The surface we are looking at today belongs to ocnus, a Janus/ocnus family protein from Diptera. The binder covered one face of a helix, the neighbouring strands and nearby loops, a patch where acidic side chains mingled with tyrosines, a phenylalanine and glycine.

Here is the target: MVDAKLDALETVNIDEGRFKYILIKVYGKEQTDGTEPSKLIVRGFTRSGFHSDIYDEVTELLQPLGLDSECLGGGKIEHRPDLKHIRIFSYSQGFGKADHYEARKLLLTKYPDYKIEVSDSDAY

And here is the starting design, a minibinder of 66 residues: QFRLRPVELSPEEEAEGRRLMERLAAASPEERKRLKAEFAAARPGGKSLLRRIKARYIEFFFLYRN

Every structure and every shift in binding I will describe came from computation, and none was checked by measurement. Each mutant was made from the running best and compared with it. Mutations were always in the binder, and the residues they touched are the target's.

We begin with Phe62 to His, in the binder's fourth helix, where the phenyl ring lay against the target's Gly94, Phe95 and Gly96. With histidine in the sequence, predicted affinity was lower. The mutant had no reliable docked position, but a polar ring probably made a poorer cover for that loop.

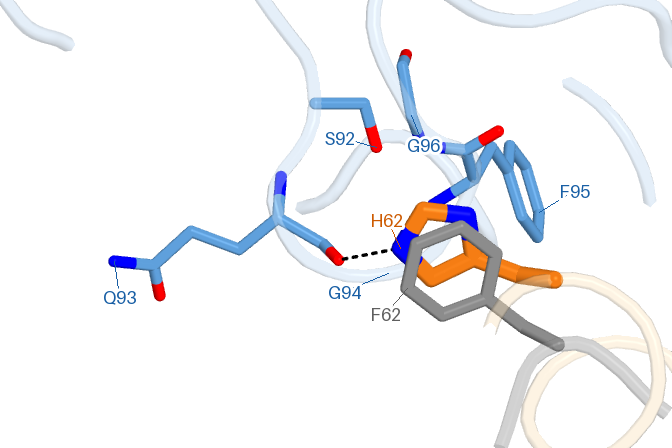
Phe62 to His beside Gly94, Phe95 and Gly96, with the old side chain gray, the new one orange and the target's residues blue. Throughout, dashed lines are the polar contacts of just the one model drawn; only those that persist from model to model count as bonds in the text.

Next came Ser48 to Ala, in the third helix. The serine had been hydrogen bonded to the target's Asp68. Against the running best, this mutant was computed to be worse. It could not be placed with confidence, and the simplest inference is that the missing hydroxyl mattered.

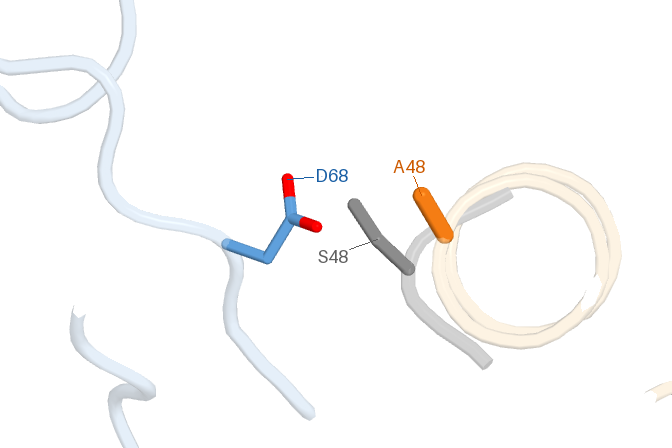
Ser48 to Ala, shown with the target's Asp68.

Then came a pair, Glu8 to Lys and Lys47 to Arg. Glu8, in the binder's opening loop, had hydrogen bonded to Gln63 and rested against it; Lys47, in the third helix, only grazed Glu36. Under these mutations, modelled binding was far better, and this became the running best.

Lys8 still leaned on Gln63. Arg47 formed salt bridges with Glu30 and Glu36, packed against Glu36 and hydrogen bonded to the backbone of Gly34. Elsewhere, Arg52 met Asp68 and Phe62 left Gly96. Arginine's broad guanidinium group can serve several partners at once, which is a tempting explanation, but the mutations arrived together and we cannot divide the credit.

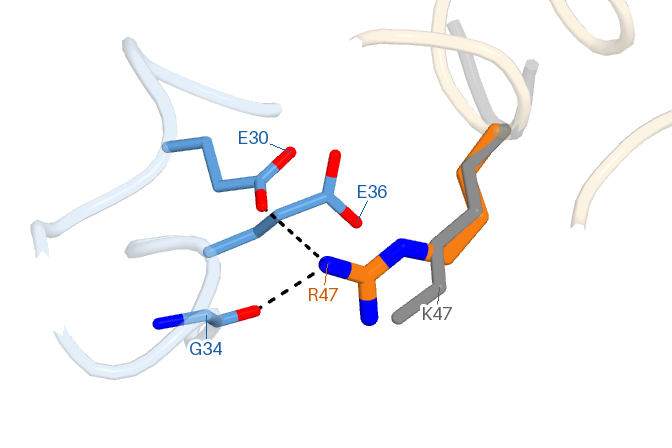
Lys47 to Arg, shown with the target's Glu30, Gly34 and Glu36.

The following mutant combined Lys8 to Asn with Phe62 to His. The lysine had been touching Gln63, and the phenylalanine Gly94. After these changes, the binder was expected to hold more loosely. Asn8 hydrogen bonded to Gln63, but His62 found no lasting partner. Arg5 and Pro6 shifted their packing toward Thr59, and Ile58 lost Tyr55. Histidine had already fared poorly alone, so the asparagine need not have been at fault.

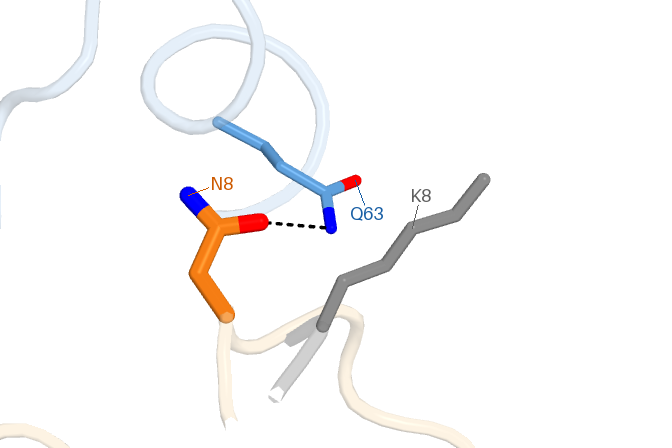
Lys8 to Asn, shown with the target's Gln63.

Now consider Arg51 to Glu. From the third helix, this arginine lay against Tyr27 and made salt bridges with Glu36 and Asp68. Once glutamate was in place, predicted affinity was much lower, and no dependable complex emerged. A negative charge between those carboxylates would presumably have turned attraction into repulsion.

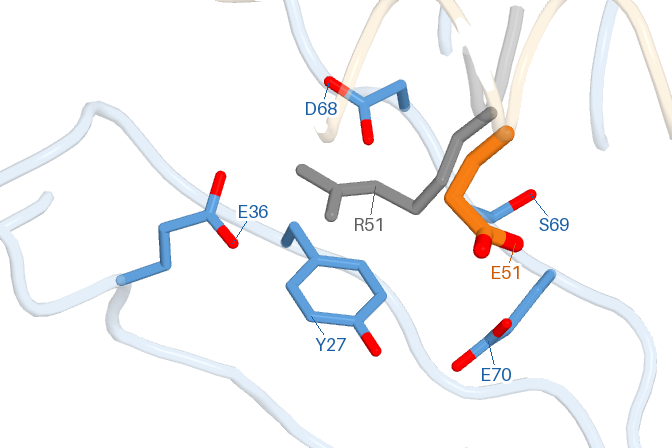
Arg51 to Glu laid onto the earlier design's pose, with the target's Tyr27, Glu36 and Asp68.

Val7 to Arg changed a loop residue that had been resting on the target's Thr59. The computed comparison with the running best came out far worse. There was no trustworthy pose to inspect, but a long, charged side chain may not have fitted where a compact, nonpolar one had sat, even on an acidic target.

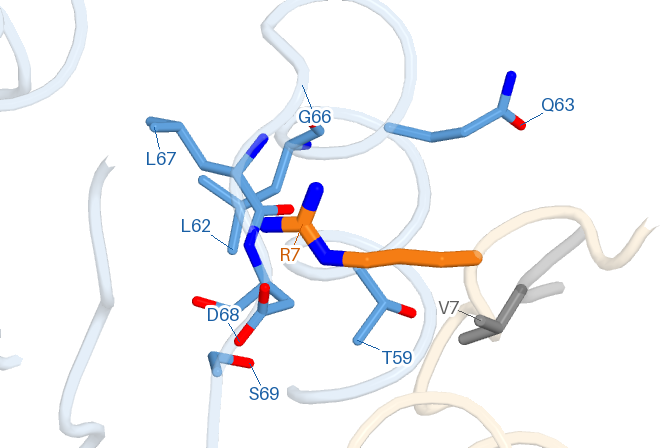
Val7 to Arg laid onto the earlier design's pose, near the target's Thr59, Leu62 and Gln63.

Next door was Pro6 to Gly. The proline ring had packed against Asp56 and Glu60 on the target's helix. With glycine, modelled binding was worse. Gly6 merely brushed Asp56 and Gln63, although Arg5 gained a hydrogen bond to Ser52 and Phe62 regained Gly96. Losing the ring probably cost both packing and loop stiffness.

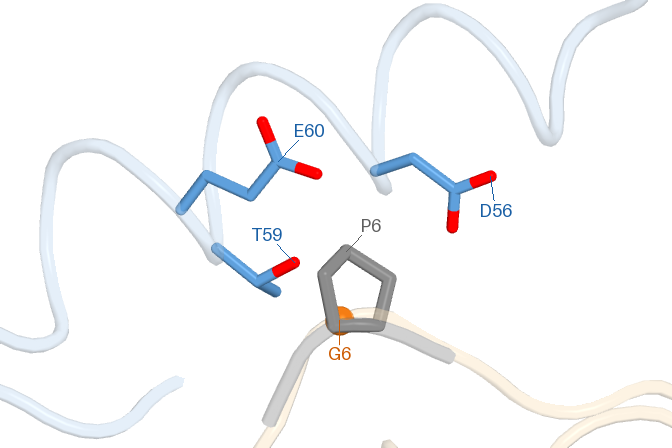
Pro6 to Gly, shown with the target's Asp56, Thr59 and Glu60.

Arg52 to Thr then came together with Phe62 to Met. The arginine had touched Asp68, and the phenylalanine Gly94. Afterward, the binder was predicted to bind far more loosely. Its position on the target was uncertain, so contacts offer no explanation, and neither mutation can be singled out.

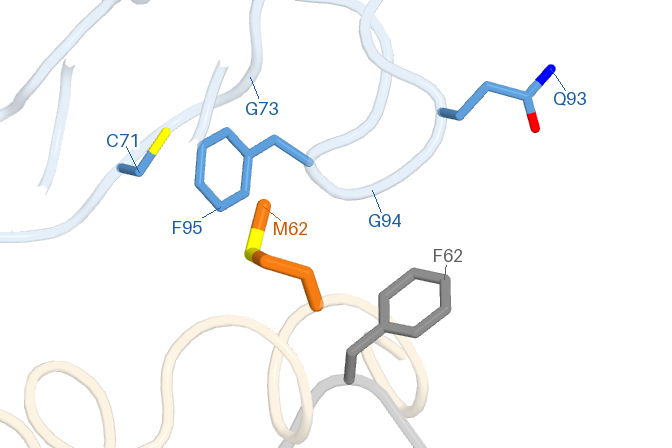
Phe62 to Met, shown with the target's Gln93, Gly94 and Phe95.

Phe62 to Ser again replaced the ring over Gly94. With serine in the sequence, computed affinity was lower. Ser62 hardly reached the glycine, suggesting that a small, polar side chain offered too little surface to cover it.

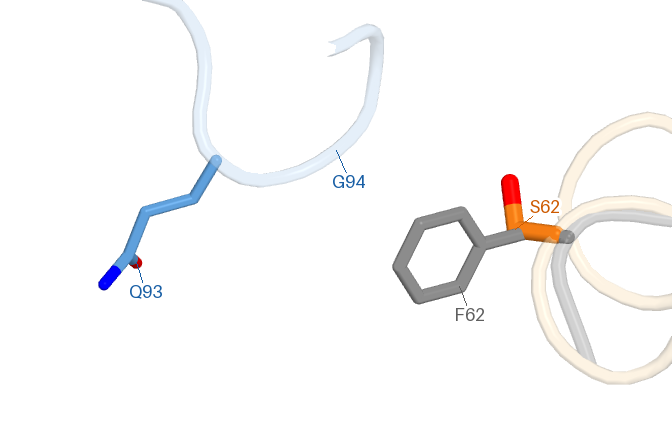
Phe62 to Ser, shown with the target's Gln93 and Gly94.

Pro6 to Tyr put an aromatic side chain where proline had met Asp56 and Glu60. Relative to the running best, the prediction was worse. Yet Tyr6 kept those partners and added Thr59, Leu4 settled against Tyr55 and Asp56, and Arg5 made a backbone hydrogen bond to Asp56. The contacts do not explain this result. As with glycine, the loop may have missed proline's constraint.

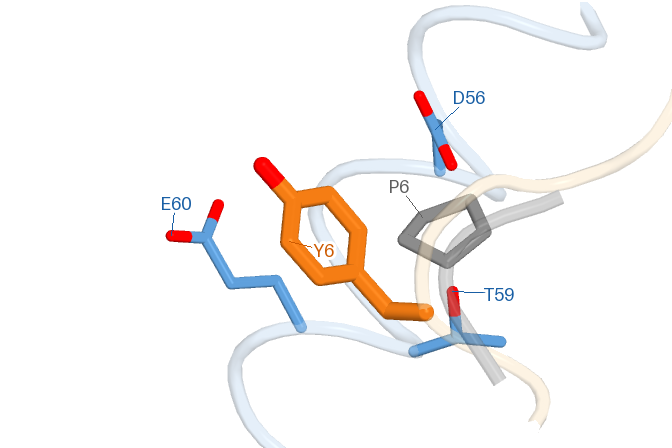
Pro6 to Tyr, shown with the target's Asp56, Thr59 and Glu60.

In the same loop came Arg5 to His, replacing a salt bridge to Asp56. Under this mutation, modelled binding was better, and the mutant became the running best. His5 both hydrogen bonded to Asp56 and packed against it, while Arg3 recovered the salt bridge to Asp53 seen at the start. Perhaps the compact ring fitted against the helix more snugly than the long, flexible arginine.

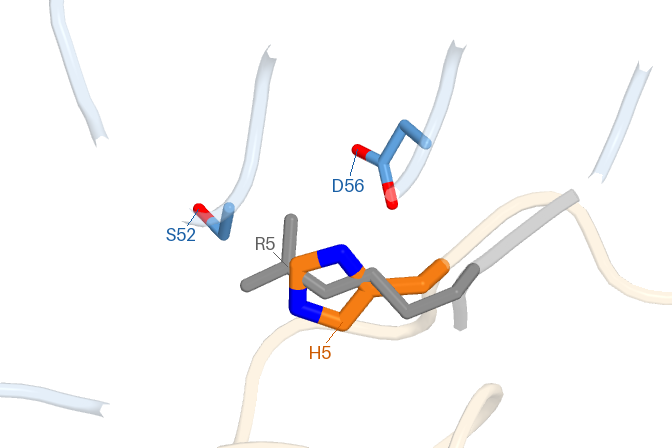
Arg5 to His, shown with the target's Ser52 and Asp56.

Arg3 to Met was paired with Pro6 to Leu. Arg3 had formed salt bridges with Asp53 and Asp56, and Pro6 had packed on Asp56 and Glu60. After the pair, the expected grip was much looser, with no convincing docked arrangement. Losing the charge, the rigid ring or both could have been responsible.

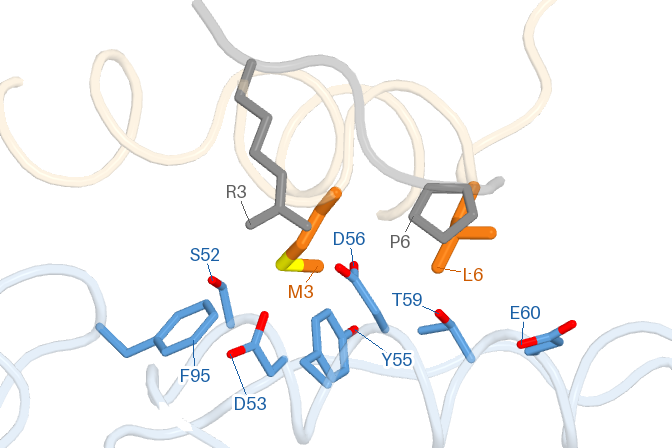
Pro6 to Leu and Arg3 to Met, shown with the target's Asp53, Asp56 and Glu60.

Back in the fourth helix, we had Phe62 to Ile. By then the ring lay against Gln93 and Gly94. Once isoleucine was there, predicted affinity was higher, and this became the running best. Ile62 packed on Gly94, and the binder's Arg65 gained a hydrogen bond to that glycine's backbone. A branched, nonpolar side chain may have covered the spot, as histidine and serine did not, while leaving room for the arginine.

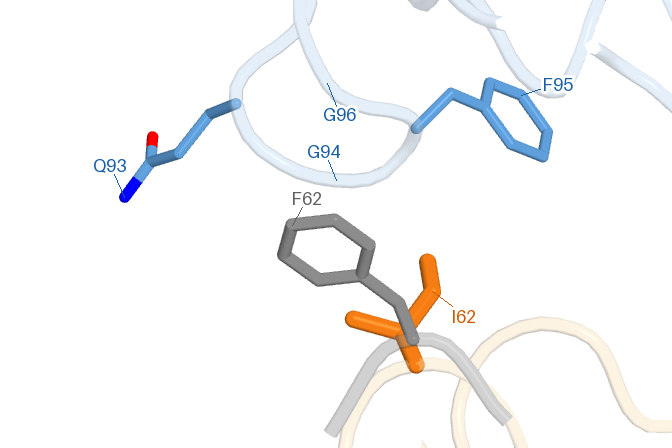
Phe62 to Ile, shown with the target's Gln93, Gly94, Phe95 and Gly96.

Ala55 to Gln altered a third-helix residue whose methyl group sat against the target's Tyr55. Compared with the running best, it was computed to be far worse. No pose was reliable, but I suspect the space was too tight for a longer, polar side chain.

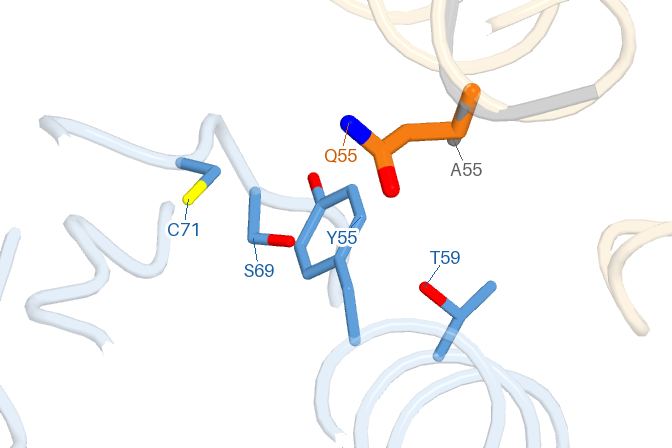
Ala55 to Gln laid onto the earlier design's pose, near the target's Tyr55, Thr59 and Ser69.

Arg51 to Lys kept the positive charge at the position touching Tyr27, Glu36 and Asp68. With lysine, modelled binding was far worse. The binder docked differently, and Lys51 lay against Glu70 instead. Taken with the glutamate mutant, this suggests that the site needed arginine's reach and flat, hydrogen-bonding tip as well as its charge.

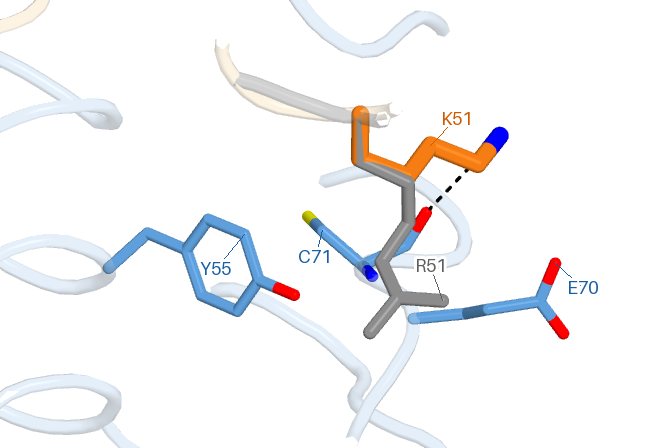
Arg51 to Lys, with the old binder laid onto the new pose, near the target's Tyr55, Glu70 and Cys71.

His5 to Arg removed the ring that had packed on and hydrogen bonded to Asp56. After this reversal, the binder was expected to bind more loosely. The salt bridge to Asp56 returned, and Ile62 picked up Phe95. So histidine's predicted advantage held with isoleucine at position 62 too, perhaps again through its closer fit.

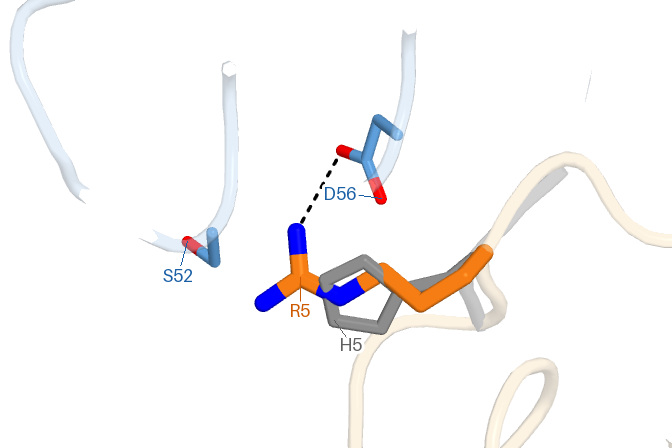
His5 to Arg, shown with the target's Ser52 and Asp56.

Arg51 to Glu also appeared alongside Arg52 to Ala. Arg51 had engaged Tyr27, Glu36 and Asp68, whereas Arg52 only skimmed Asp68. With both mutations, computed affinity was much lower, and the docking was unresolved. Glutamate alone had done similar damage, so we learn little about the alanine.

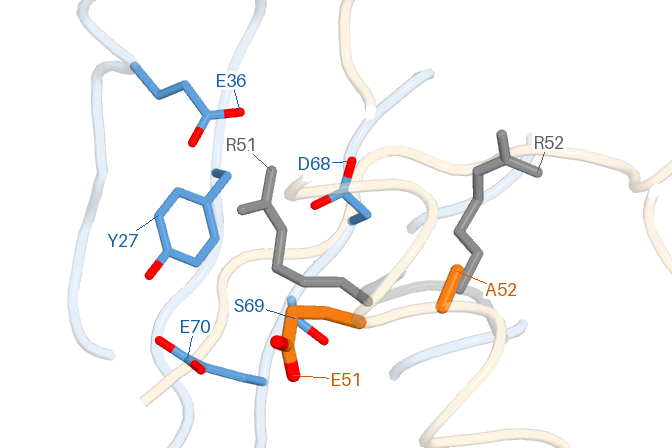
Arg51 to Glu and Arg52 to Ala laid onto the earlier design's pose, with the target's Tyr27, Glu36 and Asp68.

Arg65 to Tyr changed the residue near the binder's tail that hydrogen bonded to the backbone of Gly94. Against the running best, the prediction was worse. Tyr65 made no persistent contact with the target, probably because its stiffer side chain could not present a donor in the same place.

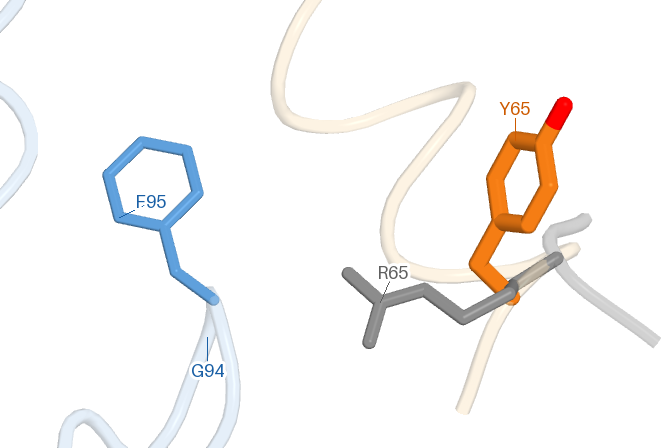
Arg65 to Tyr, shown with the target's Gly94 and Phe95.

Arg47 to Tyr replaced the side chain that bridged Glu30 and Glu36 and reached the backbone of Gly34. Under this mutation, modelled binding was worse. Tyr47 held on to none of them, which fits the idea that this acidic loop favored a long, positively charged partner.

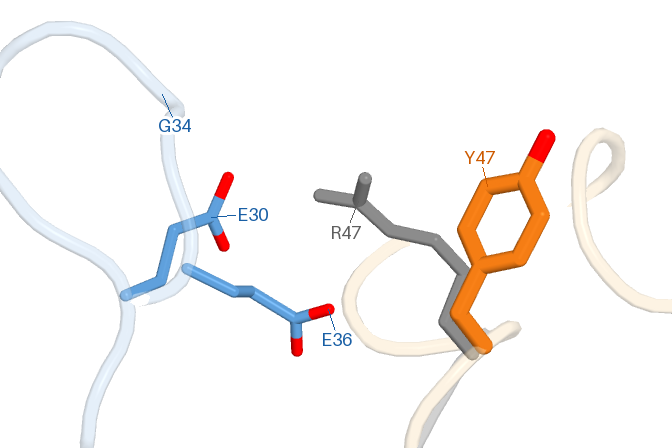
Arg47 to Tyr, shown with the target's Glu30, Gly34 and Glu36.

The best design overall therefore carried Arg5 to His, Glu8 to Lys, Lys47 to Arg and Phe62 to Ile. It was predicted to bind far better than the starting design, and its modelled interface was a confident one.

Here is its sequence: QFRLHPVKLSPEEEAEGRRLMERLAAASPEERKRLKAEFAAARPGGRSLLRRIKARYIEFFILYRN

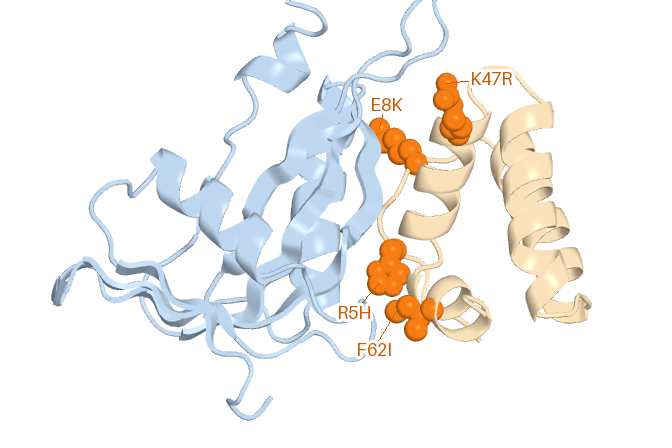
The whole final complex, with the target pale blue, the binder pale orange and the side chains that differ from the start as orange spheres.

So what did this target want? On its acidic strand and loop, the predictions favored arginine at binder position 51, against Tyr27, Glu36 and Asp68, a serine at 48 to hydrogen bond to Asp68, and arginine at 47 for Glu30, Gly34 and Glu36. Along its helix, they favored histidine at 5 and proline at 6, with compact valine at 7. Arg3 and Lys8 also made contact there, though neither was tested alone. The target's Tyr55 suited a small alanine at 55, with Ile58 spanning Tyr55 and Phe95. At Gly94, the preference was for isoleucine at 62 and arginine at 65 to reach the backbone.

The predictions argued against glutamate or even lysine at 51, long side chains at 7 and 55, polar ones at 62, tyrosine at 47 or 65, and giving up the proline or the serine's hydroxyl. Positive charge was favored on this acidic surface only where the side chain's shape also suited the site.